# Designing a minibinder for a Lachnospiraceae DNA primase

The target is DNA primase from Lachnospiraceae, possibly a single domain of it.

Target sequence: MNLFEKVKALISARTVISDYGVKISKNEMACCPFHNDKHPSMKVTDDHYHCFGCGSHGDVISFVARLKGLSNYDAACEIIREYSLPIETEHSIKDKERKKFLKNKSQESYVTSVKKQFYGWVNEKVHELRDCEELIAETKEYILRTDPGVALNSNRFAYMLQKESTIGYWLHILCMGDDADKRSLFLEEREEVNRIAANIKRAGNEILGSSRKCVG

Starting binder sequence: MRRIYRRLRRFFRHFMYFVWQLFRRNGGRLRRAYRRFRREFRRSRGDYGRLLDLVRNLIRELLRDPSISPLEKIVVRAYLRDLRALRRRYRRER

Predicted complex (target, then binder):
Amino acid sequence: MNLFEKVKALISARTVISDYGVKISKNEMACCPFHNDKHPSMKVTDDHYHCFGCGSHGDVISFVARLKGLSNYDAACEIIREYSLPIETEHSIKDKERKKFLKNKSQESYVTSVKKQFYGWVNEKVHELRDCEELIAETKEYILRTDPGVALNSNRFAYMLQKESTIGYWLHILCMGDDADKRSLFLEEREEVNRIAANIKRAGNEILGSSRKCVG
Amino acid sequence: MRRIYRRLRRFFRHFMYFVWQLFRRNGGRLRRAYRRFRREFRRSRGDYGRLLDLVRNLIRELLRDPSISPLEKIVVRAYLRDLRALRRRYRRER
């Protein structure tokens, strides 16, 4: 049994999560510490936790790792220390910790890569959604200048106008929101963001492209 | 997980943001209607049928209001179409 399995066998997620200051109700629900949770949305059992609000989930070790910004190994060691678990973690391997130092750098590199992917996604979507705003503005100017009566009957134009507000909402979150709101958007809405952005580009290109057919 | 409830929550979130922006642009005339709507919306949390009714009622008020521009009414009508489709799906899948 590896170190992580030994820790999980000897201590419950409920006990540790409660001791870290998370109040768990009789129905096993708690307010999630990983997003701005106004009411209990995180279920905590002996084996794991799962937040239905932000999607955070895992075992006791991953909870402590995420809460404290530690590697899984360091979180397990902290649990062993704090609860005096009879698990050898070691000083006996500590002199060989140079190899574990290199492994920990690899784990930190993985965490850094996930964060880079997330913030890369945020930056990519801000740019893409601003391009969509520019396209909507261009399409508005074109239609209102050429034939406002067509504007009232164009389903493509109505779609673009409706989604302008939706894009504004997403840009507000991505530029001004806290990380919890950004993570919720990434986890729950990224396919919808991609779909709406693509539909706006298609609608705008079709409207503006029909004006360009007569150009030599 | 039920896709209809995710679609409803998404619709309400986007509609609420649109309405907030709309009332901000149009000033105090619509502010009382917005406050009433928001209060009743919060009180009806978890009752999707009632929430859909509240949204429909606000949409009707907006469509009758001459201070709402023709372009803004195009958007309000697009939300009405989405609302009707969601209500039909909600009735089927309850």
């Amino acid at each position: 049994m590896n170190l992580f399995e030994k820790v999980k066998a000897l201590i419950s997620a409920r006990t540790v999560i409660s001791d870290y200051g998370v109040k768990i109700s009789k129905n096993e629900m708690a307010c999630c510490p990983f997003h701005n949770d106004k009411h209990p949305s995180m279920k905590v059992t002996d084996d794991h936790y799962h937040c239905f609000g932000c999607g955070s989930h895992g075992d006791v070790i991953s909870f402590v790792a995420r809460l404290k910004g530690l590697s899984n190994y360091d979180a397990a060691c902290e649990i062993i220390r704090e609860y005096s678990l009879p698990i050898e973690t070691e000083h006996s391997i500590k002199d060989k910790e140079r190899k574990k130092f290199l492994k920990n750098k690899s784990q930190e590199s993985y965490v850094t890569s996930v964060k880079k992917q997330f913030y890369g996604w945020v930056n990519e979507k801000v740019h893409e959604l601003r391009d969509c705003e520019e396209l909507i503005a261009e399409t508005k100017e074109y239609i209102l200048r050429t034939d406002p009566g067509v504007a009232l009957n164009s389903n493509r134009f109505a779609y673009m106008l409706q989604k302008e507000s939706t894009i504004g909402y997403w840009l507000h979150i991505l530029c001004m929101g806290d990380d919890a709101d950004k993570r919720s958007l990434f986890l729950e809405e990224r396919e919808e963001v991609n779909r709406i952005a693509a539909n706006i580009k298609r609608a705008g290109n079709e409207i503006l492209g029909s004006s360009r057919k007569c150009v030599g | 997980m039920r896709r209809i409830y995710r679609r409803l929550r998404r619709f309400f979130r986007h509609f609420m943001y649109f309405v907030w922006q709309l009332f901000r642009r149009n000033g105090g005339r619509l502010r009382r209607a917005y406050r009433r709507f928001r209060r009743e919306f919060r009180r009806s949390r978890g009752d999707y049928g009632r929430l859909l009714d509240l949204v429909r009622n606000l949409i009707r008020e907006l469509l009758r209001d001459p201070s709402i521009s023709p372009l803004e009414k195009i958007v309000v009508r697009a939300y009405l179409r989405d609302l009707r489709a969601l209500r039909r799906r909600y009735r089927r899948e309850r």

All structures and effects on binding described here are computed, and none has been checked by experiment.

## Design 1

In the starting binder, our first working design, Phe18 in helix 1 rests against target Ser165, and Tyr79 in helix 4 against target Gln162. Might changing phenylalanine 18 to isoleucine and tyrosine 79 to tryptophan make binding poorer?

Prediction: Yes, far poorer. No reliable bound arrangement emerges, so there are no new contacts to inspect and no way to divide responsibility between the replacements.

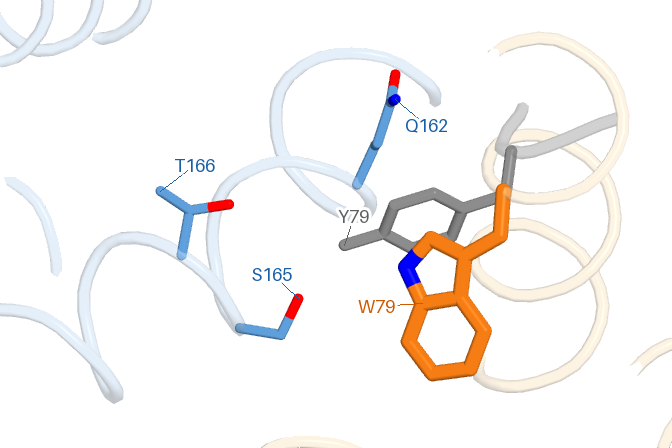
Tyrosine 79 to tryptophan near target Gln162, Ser165 and Thr166, with the old side chain gray, the new one orange and target residues blue. In every panel, a dashed line is a polar contact in that particular model; only those that persist from model to model count as bonds in the text.

## Design 2

Binder Arg45 sits in a loop without steady target contact, while Tyr79 touches target Gln162. Is arginine 45 to proline, with tyrosine 79 to leucine, an upgrade for binding?

Prediction: No, it is a large downgrade. The binder finds no convincing position on the target. Proline restricts the backbone and leucine removes an aromatic ring, and either could be responsible.

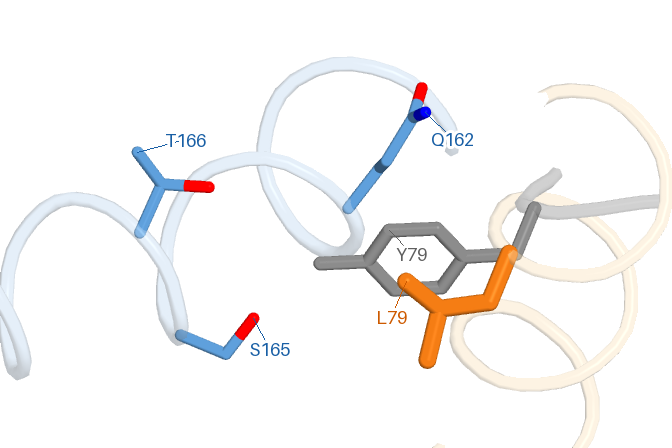
Tyrosine 79 to leucine, beside target Gln162, Ser165 and Thr166.

## Design 3

Binder Arg81, in helix 4, only grazes target Asn155, and Arg45 has no lasting partner on the target. Do arginine 45 to tyrosine and arginine 81 to histidine weaken or strengthen the grip?

Prediction: They weaken it. Neither new residue holds a target contact. Elsewhere, binder His14 gains a hydrogen bond to target Glu189, while binder Arg13 stops packing against target Tyr169. These indirect changes offer no clear explanation.

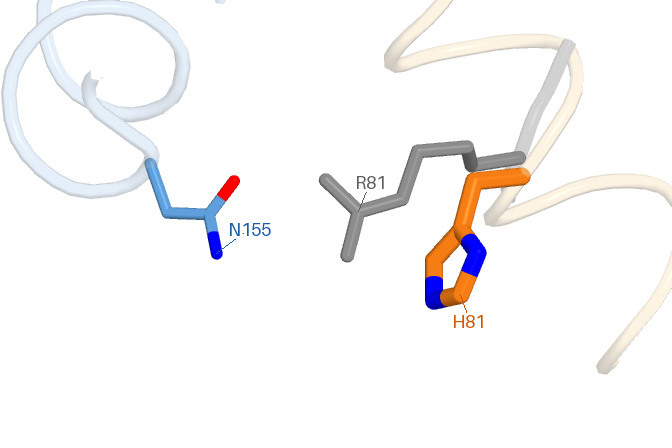
Arginine 81 to histidine, beside target Asn155.

## Design 4

Binder Tyr17, in helix 1, lies against target Gly168 and Tyr169, and binder Tyr79 meets target Gln162. With tyrosine 17 to serine and tyrosine 79 to threonine, does the binder gain or lose affinity?

Prediction: It loses a great deal, and its placement becomes uncertain. Trading two broad rings for small polar side chains probably removes too much contact surface, though their separate effects are unknown.

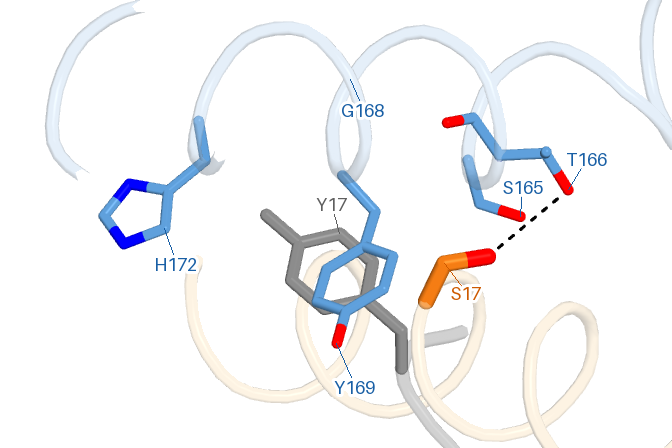
Tyrosine 17 to serine, among target Ser165, Thr166, Gly168, Tyr169 and His172.

## Design 5

In binder helix 4, Ile74 nestles against target Leu152 and Ala158, and Tyr79 against target Gln162. Should we expect poorer binding from isoleucine 74 to tyrosine plus tyrosine 79 to leucine?

Prediction: Yes, much poorer, with no trustworthy model of the complex. Tyrosine may be too bulky at 74. Leucine at 79 is also shared with Design 2, which makes it a suspect, although it is never tested alone.

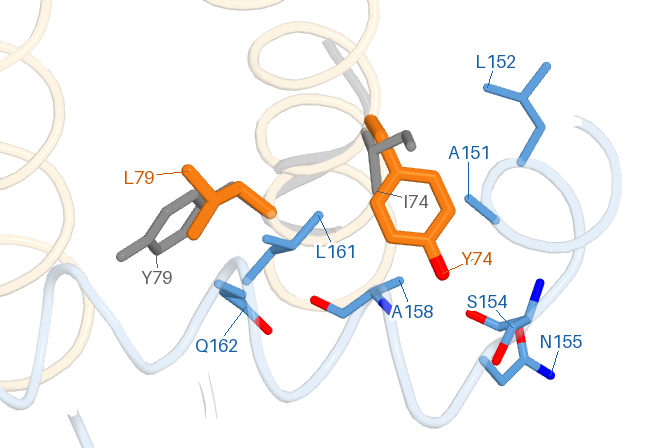
Isoleucine 74 to tyrosine and tyrosine 79 to leucine, overlaid on the earlier pose near target Leu152, Ala158, Leu161 and Gln162.

## Design 6

Binder Arg13, in helix 1, packs and hydrogen-bonds with target Tyr169 and forms a salt bridge with target Glu189. Binder Phe18 covers target Ser165. Does arginine 13 to glutamate, with phenylalanine 18 to leucine, upgrade the working design?

Prediction: No, binding is sharply downgraded. Glu13 keeps the Tyr169 contacts and Leu18 still touches Ser165, but the Glu189 bridge disappears and binder Arg10 releases target Glu192. New links from binder Arg9 to target Glu188 and binder Tyr79 to Ser165 do not compensate. Charge repulsion from this acidic patch is a plausible cause, as is the missing ring at 18.

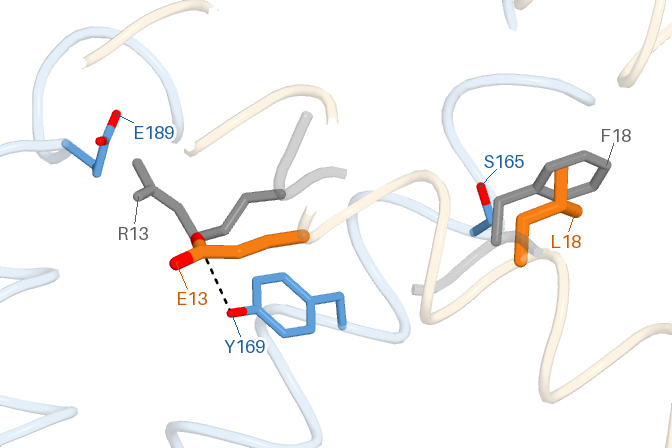
Arginine 13 to glutamate and phenylalanine 18 to leucine, with target Ser165, Tyr169 and Glu189.

## Design 7

The ring of binder Phe18 leans on target Ser165. Would phenylalanine 18 to serine, on its own, loosen or tighten the binder's hold?

Prediction: It loosens it. Ser18 hydrogen-bonds to Ser165, but the packing is gone. A polar partner can look like a natural match for serine, yet the ring's coverage seems worth more than an added bond that must compete with water.

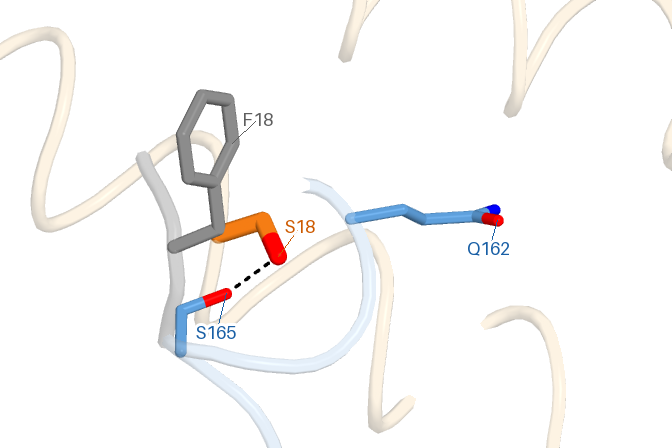
Phenylalanine 18 to serine, beside target Gln162 and Ser165.

## Design 8

Binder Ala78, in helix 4, sits against target Gln162. Does alanine 78 to histidine gain or lose affinity relative to the working design?

Prediction: It loses heavily. His78 touches target Ala158 as well as Gln162, and binder Tyr79 adds a hydrogen bond to target Ser165. Extra contacts need not mean a better fit: the helices probably approach too closely here to house a ring comfortably.

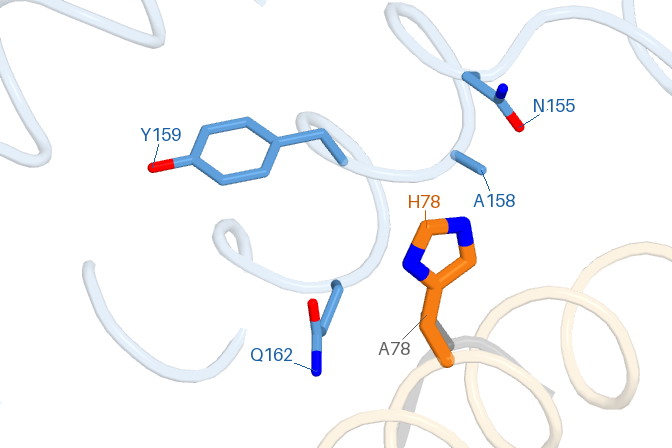
Alanine 78 to histidine, among target Asn155, Ala158, Tyr159 and Gln162.

## Design 9

Binder Val75, also in helix 4, contacts target Leu161 and Gln162. Might valine 75 to glutamate leave the binder less able to bind?

Prediction: Yes, far less able. Glu75 keeps only the Leu161 contact, and pressing a charge against that oily side chain is probably costly. New links from binder Arg13, His14 and Tyr17 to target Glu188, Glu189 and His172, respectively, do not rescue it.

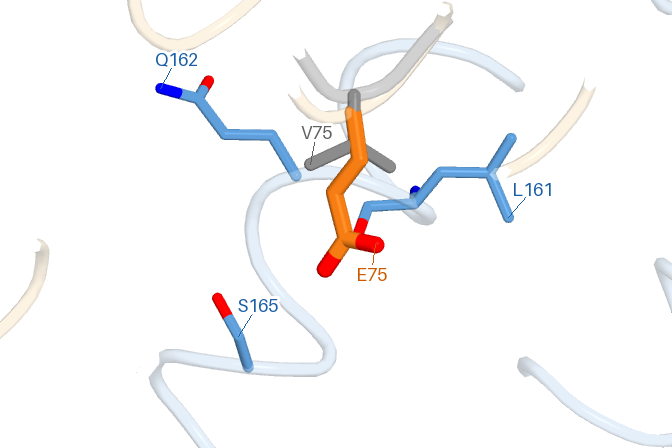
Valine 75 to glutamate, beside target Leu161, Gln162 and Ser165.

## Design 10

Binder Arg24, in helix 1, makes no steady target contact, whereas Val75 meets target Leu161 and Gln162. Is arginine 24 to leucine, with valine 75 to alanine, a step up for binding?

Prediction: Yes, it is an upgrade, and this becomes the working design. Ala75 still touches Leu161, and binder Leu71 now settles against target Phe157 and Leu161. The smaller side chain may let helix 4 seat more closely. Leu24 stays clear of the target, but an indirect contribution cannot be excluded.

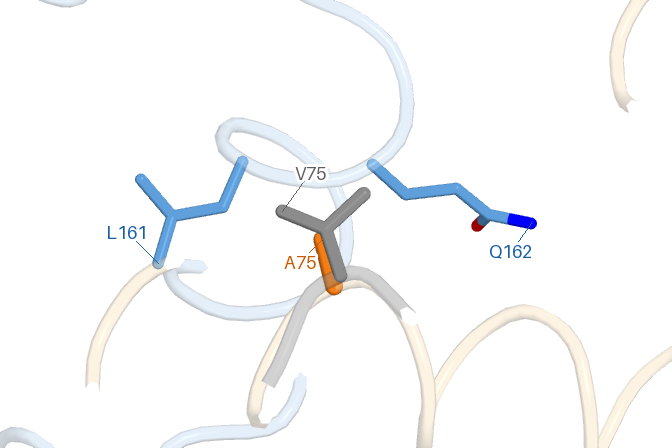
Valine 75 to alanine, beside target Leu161 and Gln162.

## Design 11

Binder Leu71, in helix 4, now lies on target Phe157 and Leu161. Does leucine 71 to glutamate weaken or strengthen the grip?

Prediction: It weakens it. Glu71 still touches Leu161 and forms a salt bridge with target Lys140, but it leaves Phe157. The charge pair apparently cannot repay the loss of hydrophobic packing.

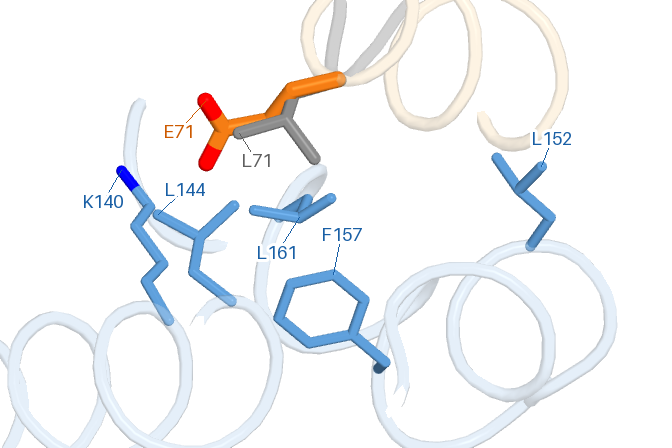
Leucine 71 to glutamate, among target Lys140, Leu144, Leu152, Phe157 and Leu161.

## Design 12

In the working design, Ile74 contacts target Leu152, Ala158 and Leu161, and Ala75 contacts Leu161. Is affinity gained or lost with isoleucine 74 to glutamate and alanine 75 to proline?

Prediction: Neither; it is roughly conserved, and the working design stays. The binder shifts, with Glu74 touching Leu161 and hydrogen-bonding to target Gln162, while Pro75 only brushes both. Binder Arg10 and Arg13 lose their bridges to target Glu189, and binder Tyr79 stops packing against Gln162. New polar links, including Arg13 to target Glu188, may offset those losses.

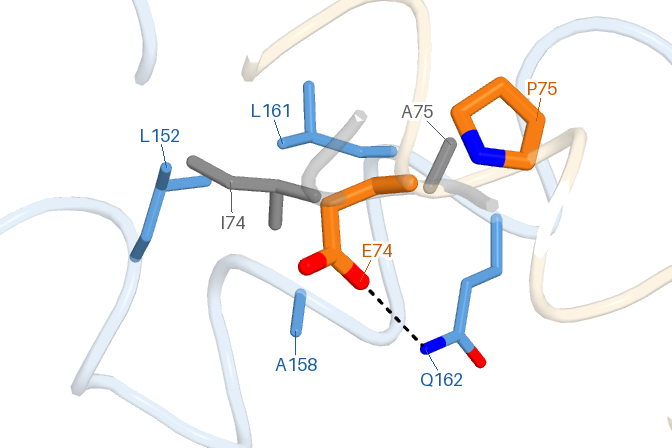
Isoleucine 74 to glutamate and alanine 75 to proline, with target Leu152, Ala158, Leu161 and Gln162.

## Design 13

Binder Tyr79 now packs against target Gln162 and hydrogen-bonds to its backbone. Might tyrosine 79 to tryptophan, alone, be expected to bind more poorly?

Prediction: No, it should bind better, and it becomes the working design. Trp79 gives up the hydrogen bond but keeps the packing, perhaps benefiting from its broader ring. Binder His14 gains a hydrogen bond to target Glu189, and binder Asp82 a salt bridge to target Lys163. The loss in Design 1 may therefore reflect isoleucine at 18 or the earlier sequence background.

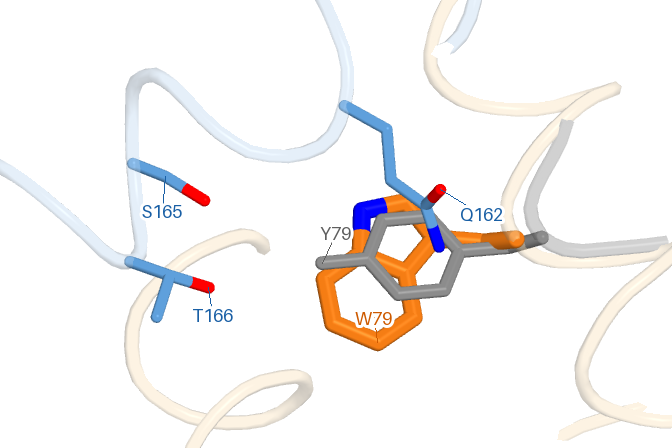
Tyrosine 79 to tryptophan, beside target Gln162, Ser165 and Thr166.

## Design 14

Binder Tyr17 rests on target Ser165, Gly168 and Tyr169. Binder Asp82, in helix 4, hydrogen-bonds to target Gln162 and pairs with Lys163. Is tyrosine 17 to tryptophan, with aspartate 82 to glutamate, an upgrade?

Prediction: Yes, binding improves, and both replacements join the working design. Trp17 packs against target Ser165, Tyr169 and His172, and hydrogen-bonds to the Ser165 backbone. Glu82 keeps both polar links, and binder Arg10 adds packing against target Glu189. The larger ring and longer acid may each fit better, but neither is tested separately.

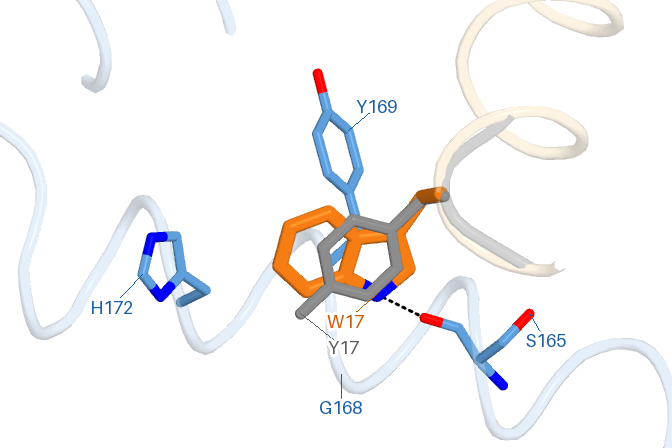
Tyrosine 17 to tryptophan, with the old binder overlaid on the new pose near target Ser165, Gly168, Tyr169 and His172.

## Design 15

Binder Arg13 lies against target Tyr169 and bridges to Glu189, while binder Arg81 skims target Asn155 and Ala158. Do arginine 13 to alanine and arginine 81 to glutamate slacken or tighten the grip?

Prediction: Neither; it is essentially unchanged, so the working design stands. Ala13 scarcely reaches Tyr169, and Glu81 holds no target contact. The binder shifts, bringing its Trp20 onto target Leu10 and its Phe23 onto target Met1 and Ala9. This new packing may make up for the lost bridge.

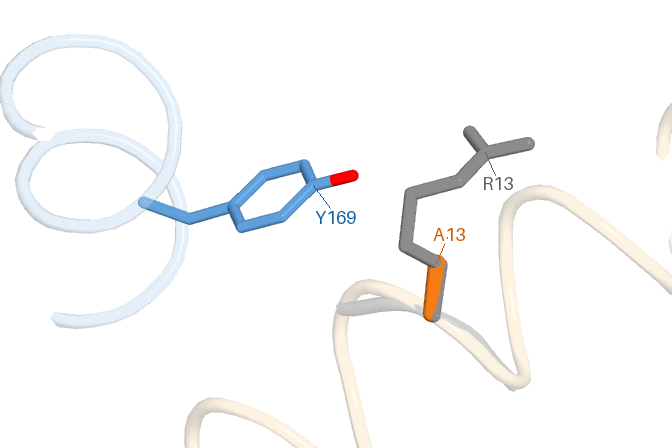
Arginine 13 to alanine, with the old binder overlaid on the new pose near target Tyr169.

## Design 16

Binder Ala78 fits against target Ala158 and Gln162, and binder Glu82 links to target Gln162 and Lys163. Do alanine 78 to leucine and glutamate 82 to glutamine raise or lower affinity?

Prediction: They lower it greatly. Leu78 additionally reaches target Tyr159, and binder Leu71 picks up target Leu144. Neutral Gln82 keeps the hydrogen bond but not the Lys163 bridge, and binder Arg10 loses its bridge to target Glu192. Crowding at 78 would agree with Design 8, though the lost charge may also matter.

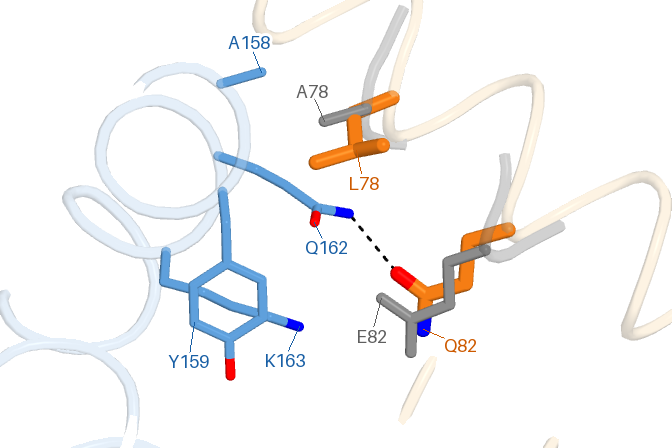
Alanine 78 to leucine and glutamate 82 to glutamine, with target Ala158, Tyr159, Gln162 and Lys163.

## Design 17

Binder Leu71 covers target Phe157 and Leu161, and binder Arg81 lightly touches target Asn155 and Ala158. Might leucine 71 to glutamine, with arginine 81 to isoleucine, give poorer binding?

Prediction: Yes, far poorer, so neither replacement is kept. The binder moves, Gln71 only grazes target Leu144 and Leu161, and Ile81 has no steady contact. As in Design 11, a polar residue at 71 seems ill suited to this hydrophobic patch, although Ile81 may contribute.

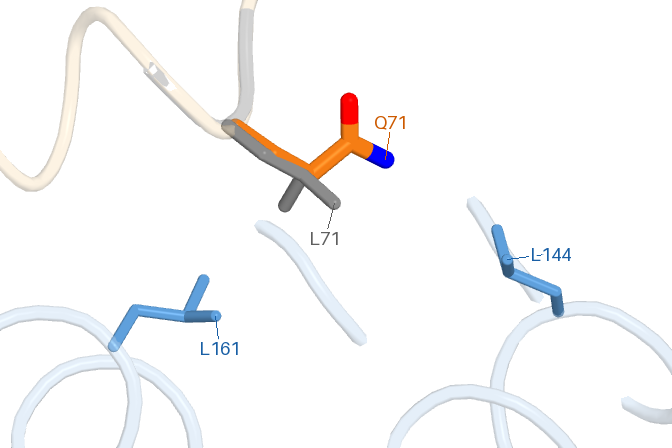
Leucine 71 to glutamine, with the old binder overlaid on the new pose near target Leu144 and Leu161.

## What the predictions favor

Design 14 is the best overall, with a confidently modeled interface and far better predicted binding than the start. It carries tyrosine 17 to tryptophan, arginine 24 to leucine, valine 75 to alanine, tyrosine 79 to tryptophan and aspartate 82 to glutamate.

Final binder sequence: MRRIYRRLRRFFRHFMWFVWQLFLRNGGRLRRAYRRFRREFRRSRGDYGRLLDLVRNLIRELLRDPSISPLEKIAVRAWLRELRALRRRYRRER

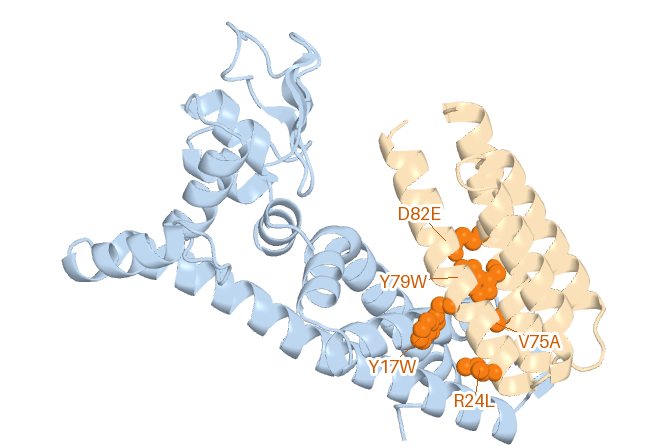
The final complex, with the target pale blue, the binder pale orange and side chains that differ from the start as orange spheres.

On binder helix 1, the predictions favor aromatic rings: Trp17 across target Ser165, Tyr169 and His172, and Phe18 over Ser165. Binder His14, never varied, touches target Thr166, Tyr169 and Trp170. Positive Arg10 and Arg13 complement target Glu192 and Glu189, although alanine at 13 is tolerated in one shifted pair.

On binder helix 4, they favor hydrophobic Leu71 against target Phe157 and Leu161, small side chains at 75 and 78, broad Trp79 on target Gln162, and acidic Glu82 beside target Lys163. Binder Ile74 covers target Leu152, Ala158 and Leu161, but can give way to glutamate alongside Pro75.

The clearest things to avoid, each predicted to cost binding on its own, are serine at binder position 18, glutamate at 71 or 75, and histidine at 78. Paired replacements also caution against an acid at 13 and against removing the ring at 17 or 79. Overall, the models favor a close fit on the target's helical surface, and an extra hydrogen bond or salt bridge seldom makes up for disturbing it.